The target is a bacterial 4a-hydroxytetrahydrobiopterin dehydratase.

Target sequence: MAWDQTPERWVREFQFDDFRAAMAFLNRVADVAEELGHHPEIFNVYGRVRLTLTTHDAGNVVTEKDHRLAAAIDALLED

Starting antibody Fv, with heavy (HC) and light (LC) chains each numbered sequentially: VH: QVQLVQSGAEVKKPGASVKVSCKAFGYTLEIKIIHWVRQAPGQGLEWVGWIFLEIDLANYAQKFQGRVTMTRDTSISTAYMELSRLRSDDTAVYYCARLAFSNAENNIWGQGTMVTVSS VL: DIQMTQSPSSVSASVGDRVTIACRASESISNYLNWYQQRPGKAPQLLIYAASKLQSGVPSRFSGSGSGTDFTLTINSLQPEDFATYYCQQSLYLPFTFGGGTKLEIK

Predicted structure:
Amino acid sequence: MAWDQTPERWVREFQFDDFRAAMAFLNRVADVAEELGHHPEIFNVYGRVRLTLTTHDAGNVVTEKDHRLAAAIDALLED
Amino acid sequence: QVQLVQSGAEVKKPGASVKVSCKAFGYTLEIKIIHWVRQAPGQGLEWVGWIFLEIDLANYAQKFQGRVTMTRDTSISTAYMELSRLRSDDTAVYYCARLAFSNAENNIWGQGTMVTVSS
Amino acid sequence: DIQMTQSPSSVSASVGDRVTIACRASESISNYLNWYQQRPGKAPQLLIYAASKLQSGVPSRFSGSGSGTDFTLTINSLQPEDFATYYCQQSLYLPFTFGGGTKLEIK
Repeated sequence: MAWDQTPERWVREFQFDDFRAAMAFLNRVADVAEELGHHPEIFNVYGRVRLTLTTHDAGNVVTEKDHRLAAAIDALLED
Repeated sequence: QVQLVQSGAEVKKPGASVKVSCKAFGYTLEIKIIHWVRQAPGQGLEWVGWIFLEIDLANYAQKFQGRVTMTRDTSISTAYMELSRLRSDDTAVYYCARLAFSNAENNIWGQGTMVTVSS
Repeated sequence: DIQMTQSPSSVSASVGDRVTIACRASESISNYLNWYQQRPGKAPQLLIYAASKLQSGVPSRFSGSGSGTDFTLTINSLQPEDFATYYCQQSLYLPFTFGGGTKLEIK
């Protein structure tokens, strides 16, 4: 499923088999986010995850930082 | 078939650096992440780190942080791993590989590069 | 890091035998467990993924089972080409971690 894109935010939902798999994915996202210096909004309940990307200090709009973060997150899923 | 082909064996002295290359050949899976794994003689496998090919992003196992650098050149479909300040216990075969997190698809391994560190 | 404990470390067996190799994870990894075969001087090759699914081209005499922390690789009716070292690997958490290996030798 691709990112749901607006100028203000990109949103993507993910479904994992269980909570452990969701948390393992989120830990990989956290590692990427720390390295890039840019972080998503994270929602998680059991195996369900929703990531929302925006740049808060740019006035809550999508920037190049969000594009880079989205590309990294997509790579984590495709591998 | 996709193949990962690595540079040849290296012999190094303690304190030196080594840079191993890993080139992707063939069609067709878009490889987005390359992992590096090493195997000391007669021993098991140890994950070194990973690099994203489409964005310039790499992460390393804590044990190697500060001594390993992974880079890539997408124009020639090649990933690199450089390990510095070599010690004798860095002697190992170094593999590049595509390793899936999902429960699908091929793991693809390079043939390995023997790095020997001896005085 | 997830510790992967593999047993036995070596097995001596004959062609036609049934061999079972065990792998235990230090915490649950659901079904995110791979098995590899490694011949001397060669890179590991994937046999089993998702604990029980055969990689394309792998003979049906290989099977995997287990979930959570305890996993098993079984080879039914051993063939000459099966004499190699076998590794389990968890694929859920980074760093990826591997069992210590099981060397399968001809008796």

All structures and binding effects described here are computed predictions, not laboratory measurements.

## Candidate 1: CDR-H2 aromatics

HC Trp50 to Val, HC Phe52 to Ile and LC Ser30 to Arg together decrease predicted affinity sharply. In the starting design, our first baseline, both HC rings rest against target Leu76, and Phe52 also covers target Val32, Ala72 and Ala75. Smaller side chains may leave this hydrophobic patch underfilled, but no reliable pose emerges to confirm it.

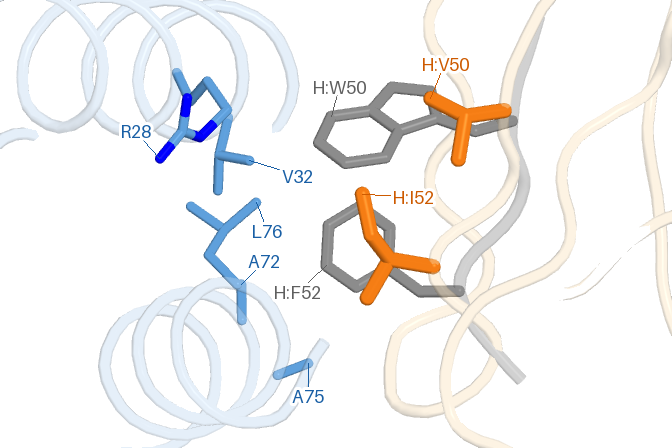
HC Phe52 to Ile and Trp50 to Val, overlaid on the baseline pose near target Val32 and Leu76, with old side chains gray, new ones orange and target residues blue. The close-ups each come from a single predicted structure, whose polar contacts are dashed; the discussion ignores those that don't recur across predictions.

## Candidate 2: Lysine and tryptophans

Combining HC Leu57 to Lys, HC Phe101 to Trp and LC Tyr93 to Trp is predicted to be very harmful. Leu57 originally lies against target Val32, Glu35 and Leu36, while Phe101 meets target Arg28 and Tyr93 meets target Ala24. The candidate cannot be placed confidently, so added charge and bulk both remain suspects.

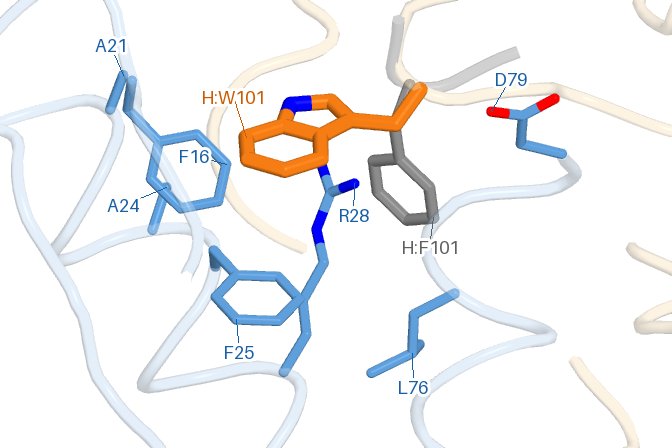
HC Phe101 to Trp beside target Ala24, Phe25 and Arg28.

## Candidate 3: Methionine and valine

With HC Lys32 to Met and LC Tyr93 to Val, predicted affinity decreases steeply. Lys32 touches target Ala75 and forms a salt bridge with target Glu78, which neutral methionine cannot reproduce. That loss is a plausible cause, though the new pose is uncertain and the tyrosine ring disappears too.

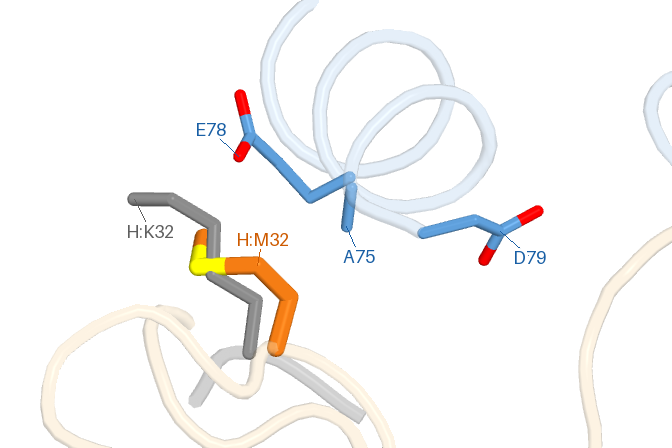
HC Lys32 to Met near target Ala75, Glu78 and Asp79.

## Candidate 4: Changing charges

HC Ile33 to Asp, HC Arg98 to Leu and LC Leu92 to Tyr are predicted to be harmful as a set. In the baseline, Ile33 contacts target Asp79 and Arg98 pairs with its charge. The antibody now binds in a different pose: Asp33 forms a salt bridge with target Arg68, Leu98 has no stable partner, and Tyr92 meets target Gln5 and His67 instead of Ala24 and Arg28. A more negative surface facing Asp79 may drive the move.

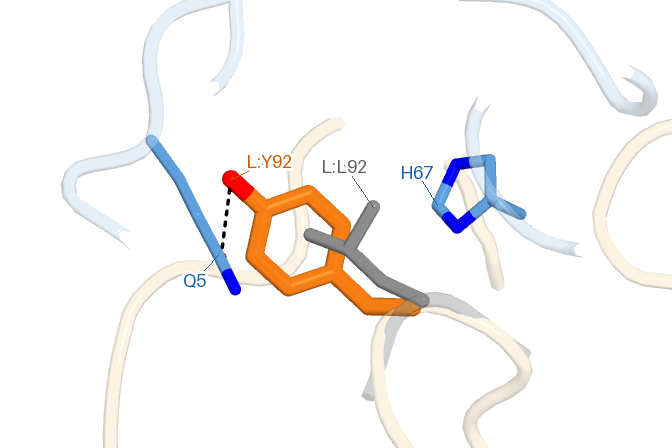
LC Leu92 to Tyr near target Gln5 and His67, with the old binder overlaid on the new pose.

## Candidate 5: An isomer and two serines

Predicted affinity decreases with HC Leu57 to Ile, LC Ser28 to Ala and LC Ser30 to His. Isoleucine keeps leucine's partners, and LC position 30 still only grazes target Asp18. Ala28 loses serine's contact with target Arg20, which may contribute, as may isoleucine's different branching.

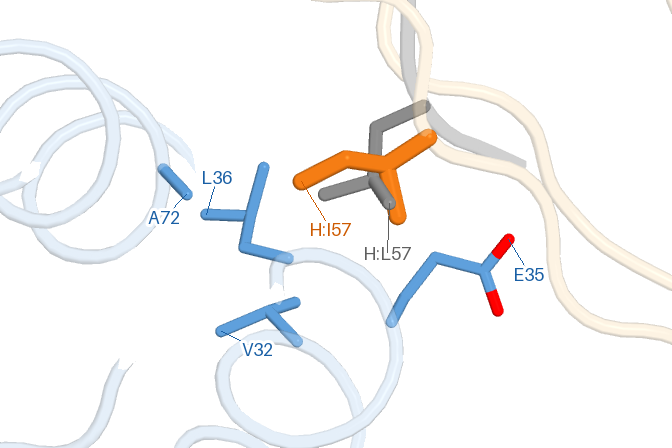
HC Leu57 to Ile against target Val32, Glu35 and Leu36.

## Candidate 6: Leucine in CDR-H3

HC Ser102 to Leu increases predicted affinity and becomes the baseline. Serine has no consistent partner, whereas leucine reaches Phe16 in a target loop. Neighboring HC Phe101 also gains contacts with target Ala24 and Phe25. This substitution stands alone, so it earns the credit, probably by extending hydrophobic packing.

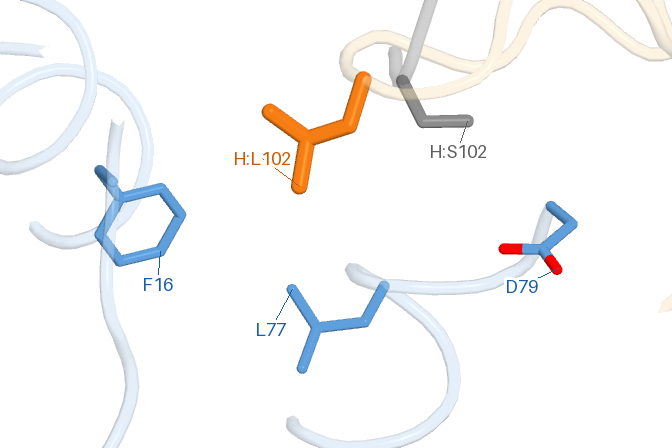
HC Ser102 to Leu with target Phe16, Leu77 and Asp79.

## Candidate 7: Across three loops

Together, HC Phe52 to Leu, HC Asn106 to Pro and LC Tyr93 to Asn are predicted to be harmful. Leu52 retains target Ala72 and Ala75 but misses Val32 and Leu76. Asn93 merely brushes target Ala24, where tyrosine packed, and HC position 106 has no lasting contact either way. Reduced coverage of the target helices is a likely explanation.

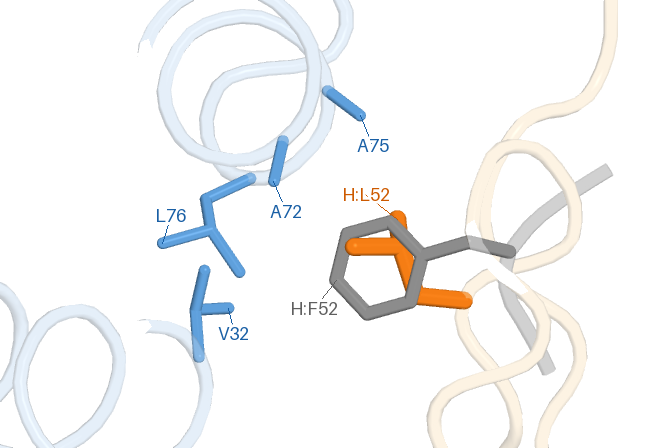
HC Phe52 to Leu among target Val32, Ala72, Ala75 and Leu76.

## Candidate 8: Methionine in CDR-H2

HC Glu30 to Asp, HC Phe52 to Met and LC Ser30 to Phe decrease predicted affinity. Met52 lacks phenylalanine's contact with target Val32, although HC Trp50 picks that residue up. LC Phe30 trades a hydrogen bond to target Asp18 for packing against Arg20, while HC position 30 remains unengaged. HC Leu102 also loses target Phe16, leaving several possible causes.

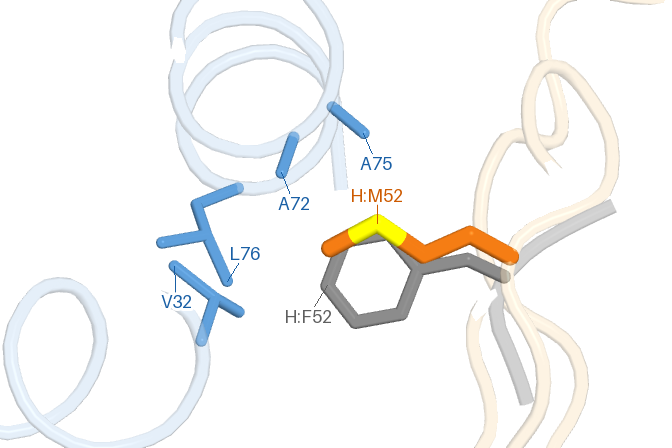
HC Phe52 to Met facing target Val32, Ala72, Ala75 and Leu76.

## Candidate 9: Both CDR3 loops

HC Leu102 to Arg, HC Ala104 to Pro and LC Leu92 to Tyr are predicted to be helpful, and all three enter the baseline. Tyr92 preserves leucine's contacts with target Arg20, Ala24 and Arg28 and adds a hydrogen bond to the Arg20 backbone. Arg102 lies against target Leu77 rather than Phe16. Pro104, like alanine, makes no steady contact but might stiffen the loop. Their individual contributions cannot be separated.

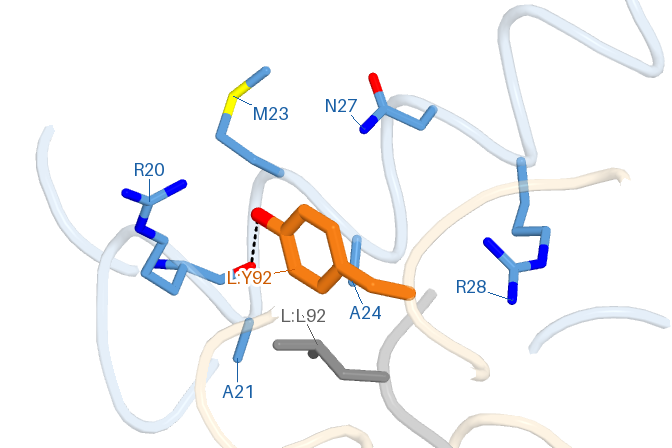
LC Leu92 to Tyr beside target Arg20, Ala24 and Arg28.

## Candidate 10: Larger side chains

Predicted affinity decreases greatly after HC Ala100 to Val and LC Tyr92 to Trp. Ala100 sits against target Asp79, and Tyr92 bonds to the backbone of target Arg20. Both replacements add bulk, and tryptophan lacks the hydroxyl. Without a trustworthy pose, crowding and a lost bond are only inferences.

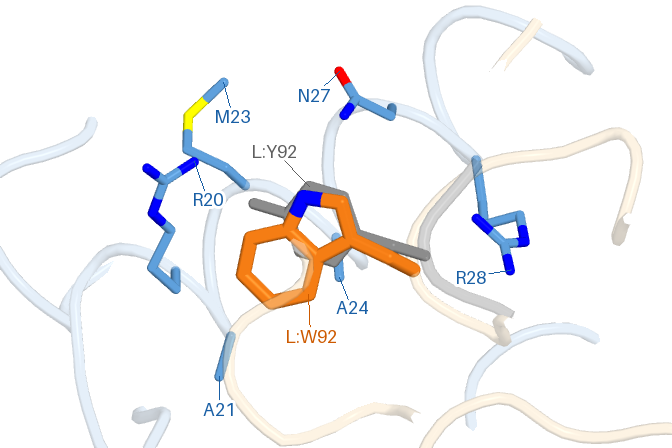
LC Tyr92 to Trp, overlaid on the baseline pose near target Arg20, Ala24 and Arg28.

## Candidate 11: All three HC loops

HC Ile33 to Thr, HC Leu57 to Arg and HC Phe101 to Trp are predicted to be strongly harmful. The original residues pack against target Leu76, Leu36 and Phe25, respectively, among others. Greater polarity or a larger ring may fit these nonpolar surfaces poorly, but the new complex is too uncertain to tell.

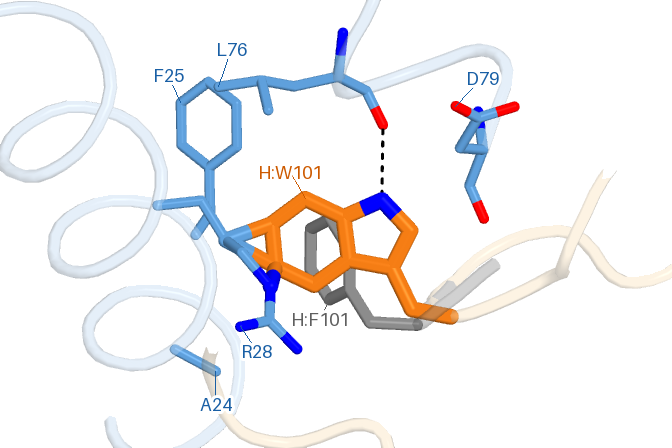
HC Phe101 to Trp near target Ala24, Phe25 and Arg28.

## Candidate 12: Lysines and glutamine

Making HC Leu57 to Lys, HC Arg98 to Lys and HC Phe101 to Gln brings a large decrease in predicted affinity. Lys98 keeps the charge that pairs with target Asp79. The other substitutions remove hydrophobic partners of target Val32, Leu36 and Phe25 and seem likelier causes, although no dependable pose is available.

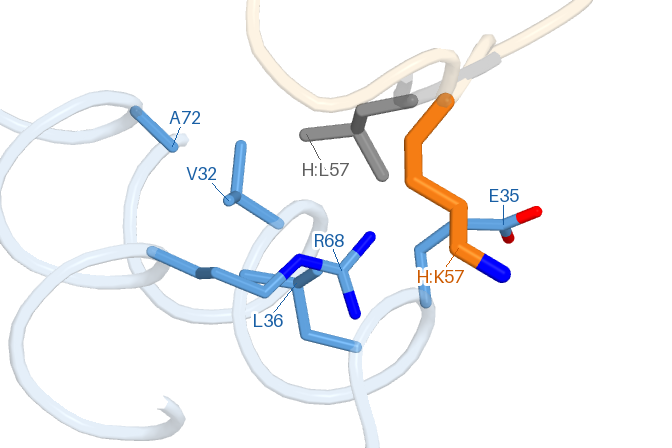
HC Leu57 to Lys beside target Val32, Glu35 and Leu36.

## Candidate 13: Arginine and leucine

With HC Asn103 to Arg and LC Phe96 to Leu, predicted affinity increases, and both join the baseline. Asn103 hydrogen-bonds to the backbone of target Asp79, whereas Arg103 reaches that of Glu78. The backbones of HC Phe101, Arg102 and Arg103 now bond to Asp79, while HC Arg98 loses its salt bridge and HC Lys32 and Ile33 lose some packing. Leu96, like phenylalanine, only skims target Arg28. The new bonds may explain the gain, but neither substitution is tested alone.

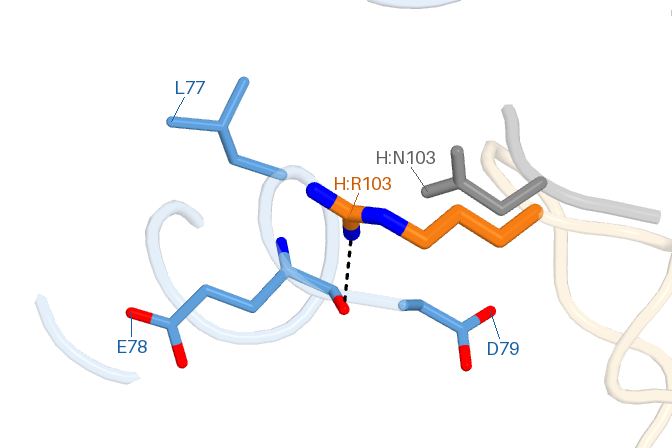
HC Asn103 to Arg alongside target Leu77, Glu78 and Asp79.

## Candidate 14: Isoleucine in CDR-L1

LC Ser28 to Ile is predicted to be harmless but offers no clear gain, so serine stays. Hydrogen bonding to target Arg20 gives way to packing against it. Arginine has both a polar tip and a hydrocarbon stem, which may make this an even trade.

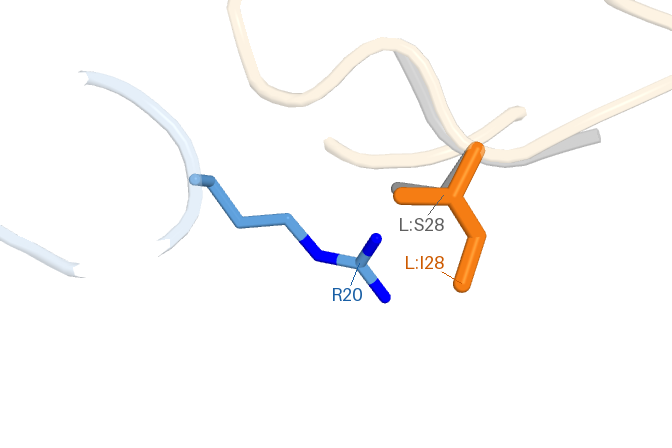
LC Ser28 to Ile next to target Arg20.

## Candidate 15: Tryptophan and serines

HC Ile55 to Trp, LC Tyr93 to Ser and LC Leu96 to Ser decrease predicted affinity severely. Ile55 fits against target Ala71 and Ala72, where tryptophan may be too large. The original LC residues hardly reach the target but could support their loop. No convincing pose distinguishes these explanations.

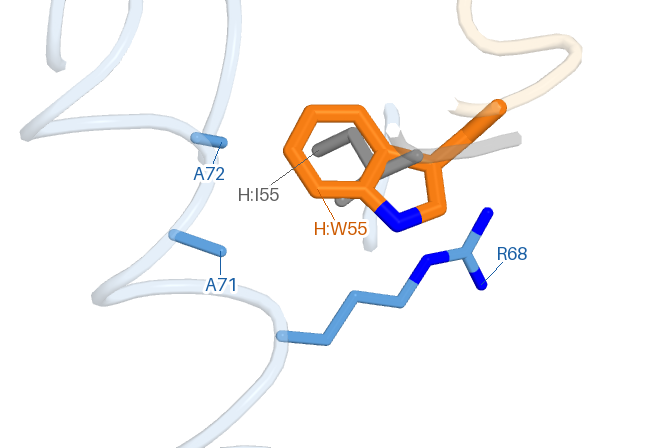
HC Ile55 to Trp near target Arg68, Ala71 and Ala72.

## Candidate 16: A charge and a hydroxyl

Pairing HC Ala100 to Arg with LC Tyr92 to Phe is predicted to be harmful. Phe92 keeps target Ala24 and Arg28 but loses both packing and hydrogen bonding with Arg20. Arg100 still touches target Asp79, yet the backbone bonds from HC residues 101 to 103 to that aspartate vanish. The HC Arg98 salt bridge returns, apparently without compensating.

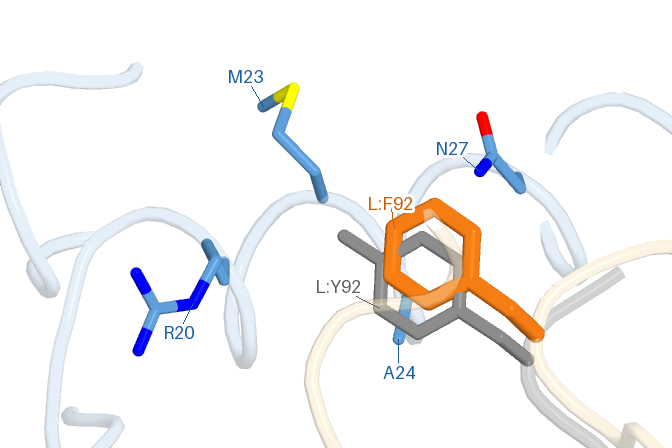
LC Tyr92 to Phe with target Arg20, Met23, Ala24 and Asn27.

## Candidate 17: The base of CDR-H3

HC Arg98 to Tyr leaves predicted affinity essentially unchanged, and the baseline keeps arginine. Either side chain makes only glancing contact with target Asp79. With the salt bridge already absent, there is probably little to lose.

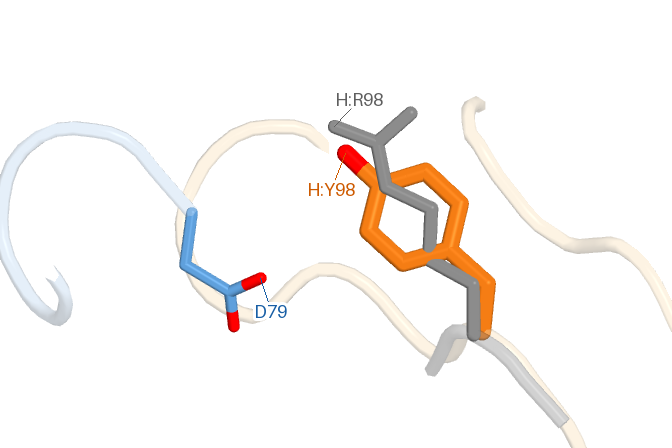
HC Arg98 to Tyr near target Asp79.

## What the predictions favor

Candidate 13 is the best design overall, with predicted affinity far above the start and a confidently modelled interface. It carries HC Arg102, Arg103 and Pro104, plus LC Tyr92 and Leu96.

Final sequence: VH: QVQLVQSGAEVKKPGASVKVSCKAFGYTLEIKIIHWVRQAPGQGLEWVGWIFLEIDLANYAQKFQGRVTMTRDTSISTAYMELSRLRSDDTAVYYCARLAFRRPENNIWGQGTMVTVSS VL: DIQMTQSPSSVSASVGDRVTIACRASESISNYLNWYQQRPGKAPQLLIYAASKLQSGVPSRFSGSGSGTDFTLTINSLQPEDFATYYCQQSYYLPLTFGGGTKLEIK

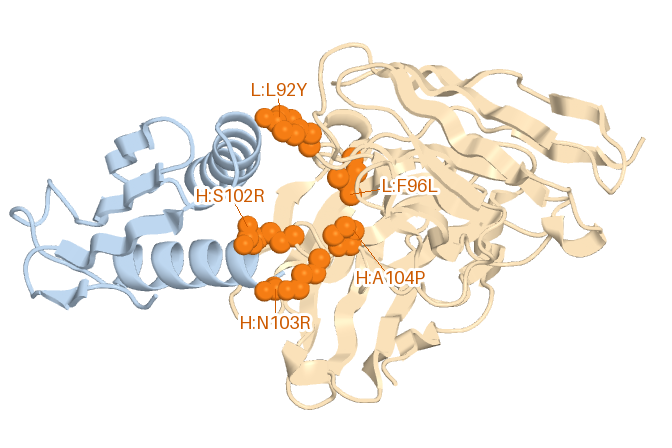
The final complex, with the target pale blue, the binder pale orange and side chains that differ from the start as orange spheres.

The predictions favor hydrophobic cover over the target helices around Val32, Ala72 and Leu76: aromatics at HC 50 and 52, flanked by aliphatic HC Ile55 and Leu57. HC Phe101 extends that cover to target Ala24, Phe25 and Arg28.

Around this core, they favor polar contacts. LC Tyr92 offers a hydroxyl to the target Arg20 backbone, HC Lys32 pairs with target Glu78, and CDR-H3, carrying arginines at 102 and 103, holds target Asp79 through its backbone. In this setting, LC 28 tolerates isoleucine and HC 98 tolerates tyrosine.

They disfavor shrinking the CDR-H2 aromatics, neutralizing HC 32, making HC 33 polar, charging HC 57, enlarging HC 100, and placing tryptophan at HC 55, HC 101 or LC 92. Every candidate replacing LC Tyr93 also loses predicted affinity. These warnings all come from combined substitutions, so each remains tentative.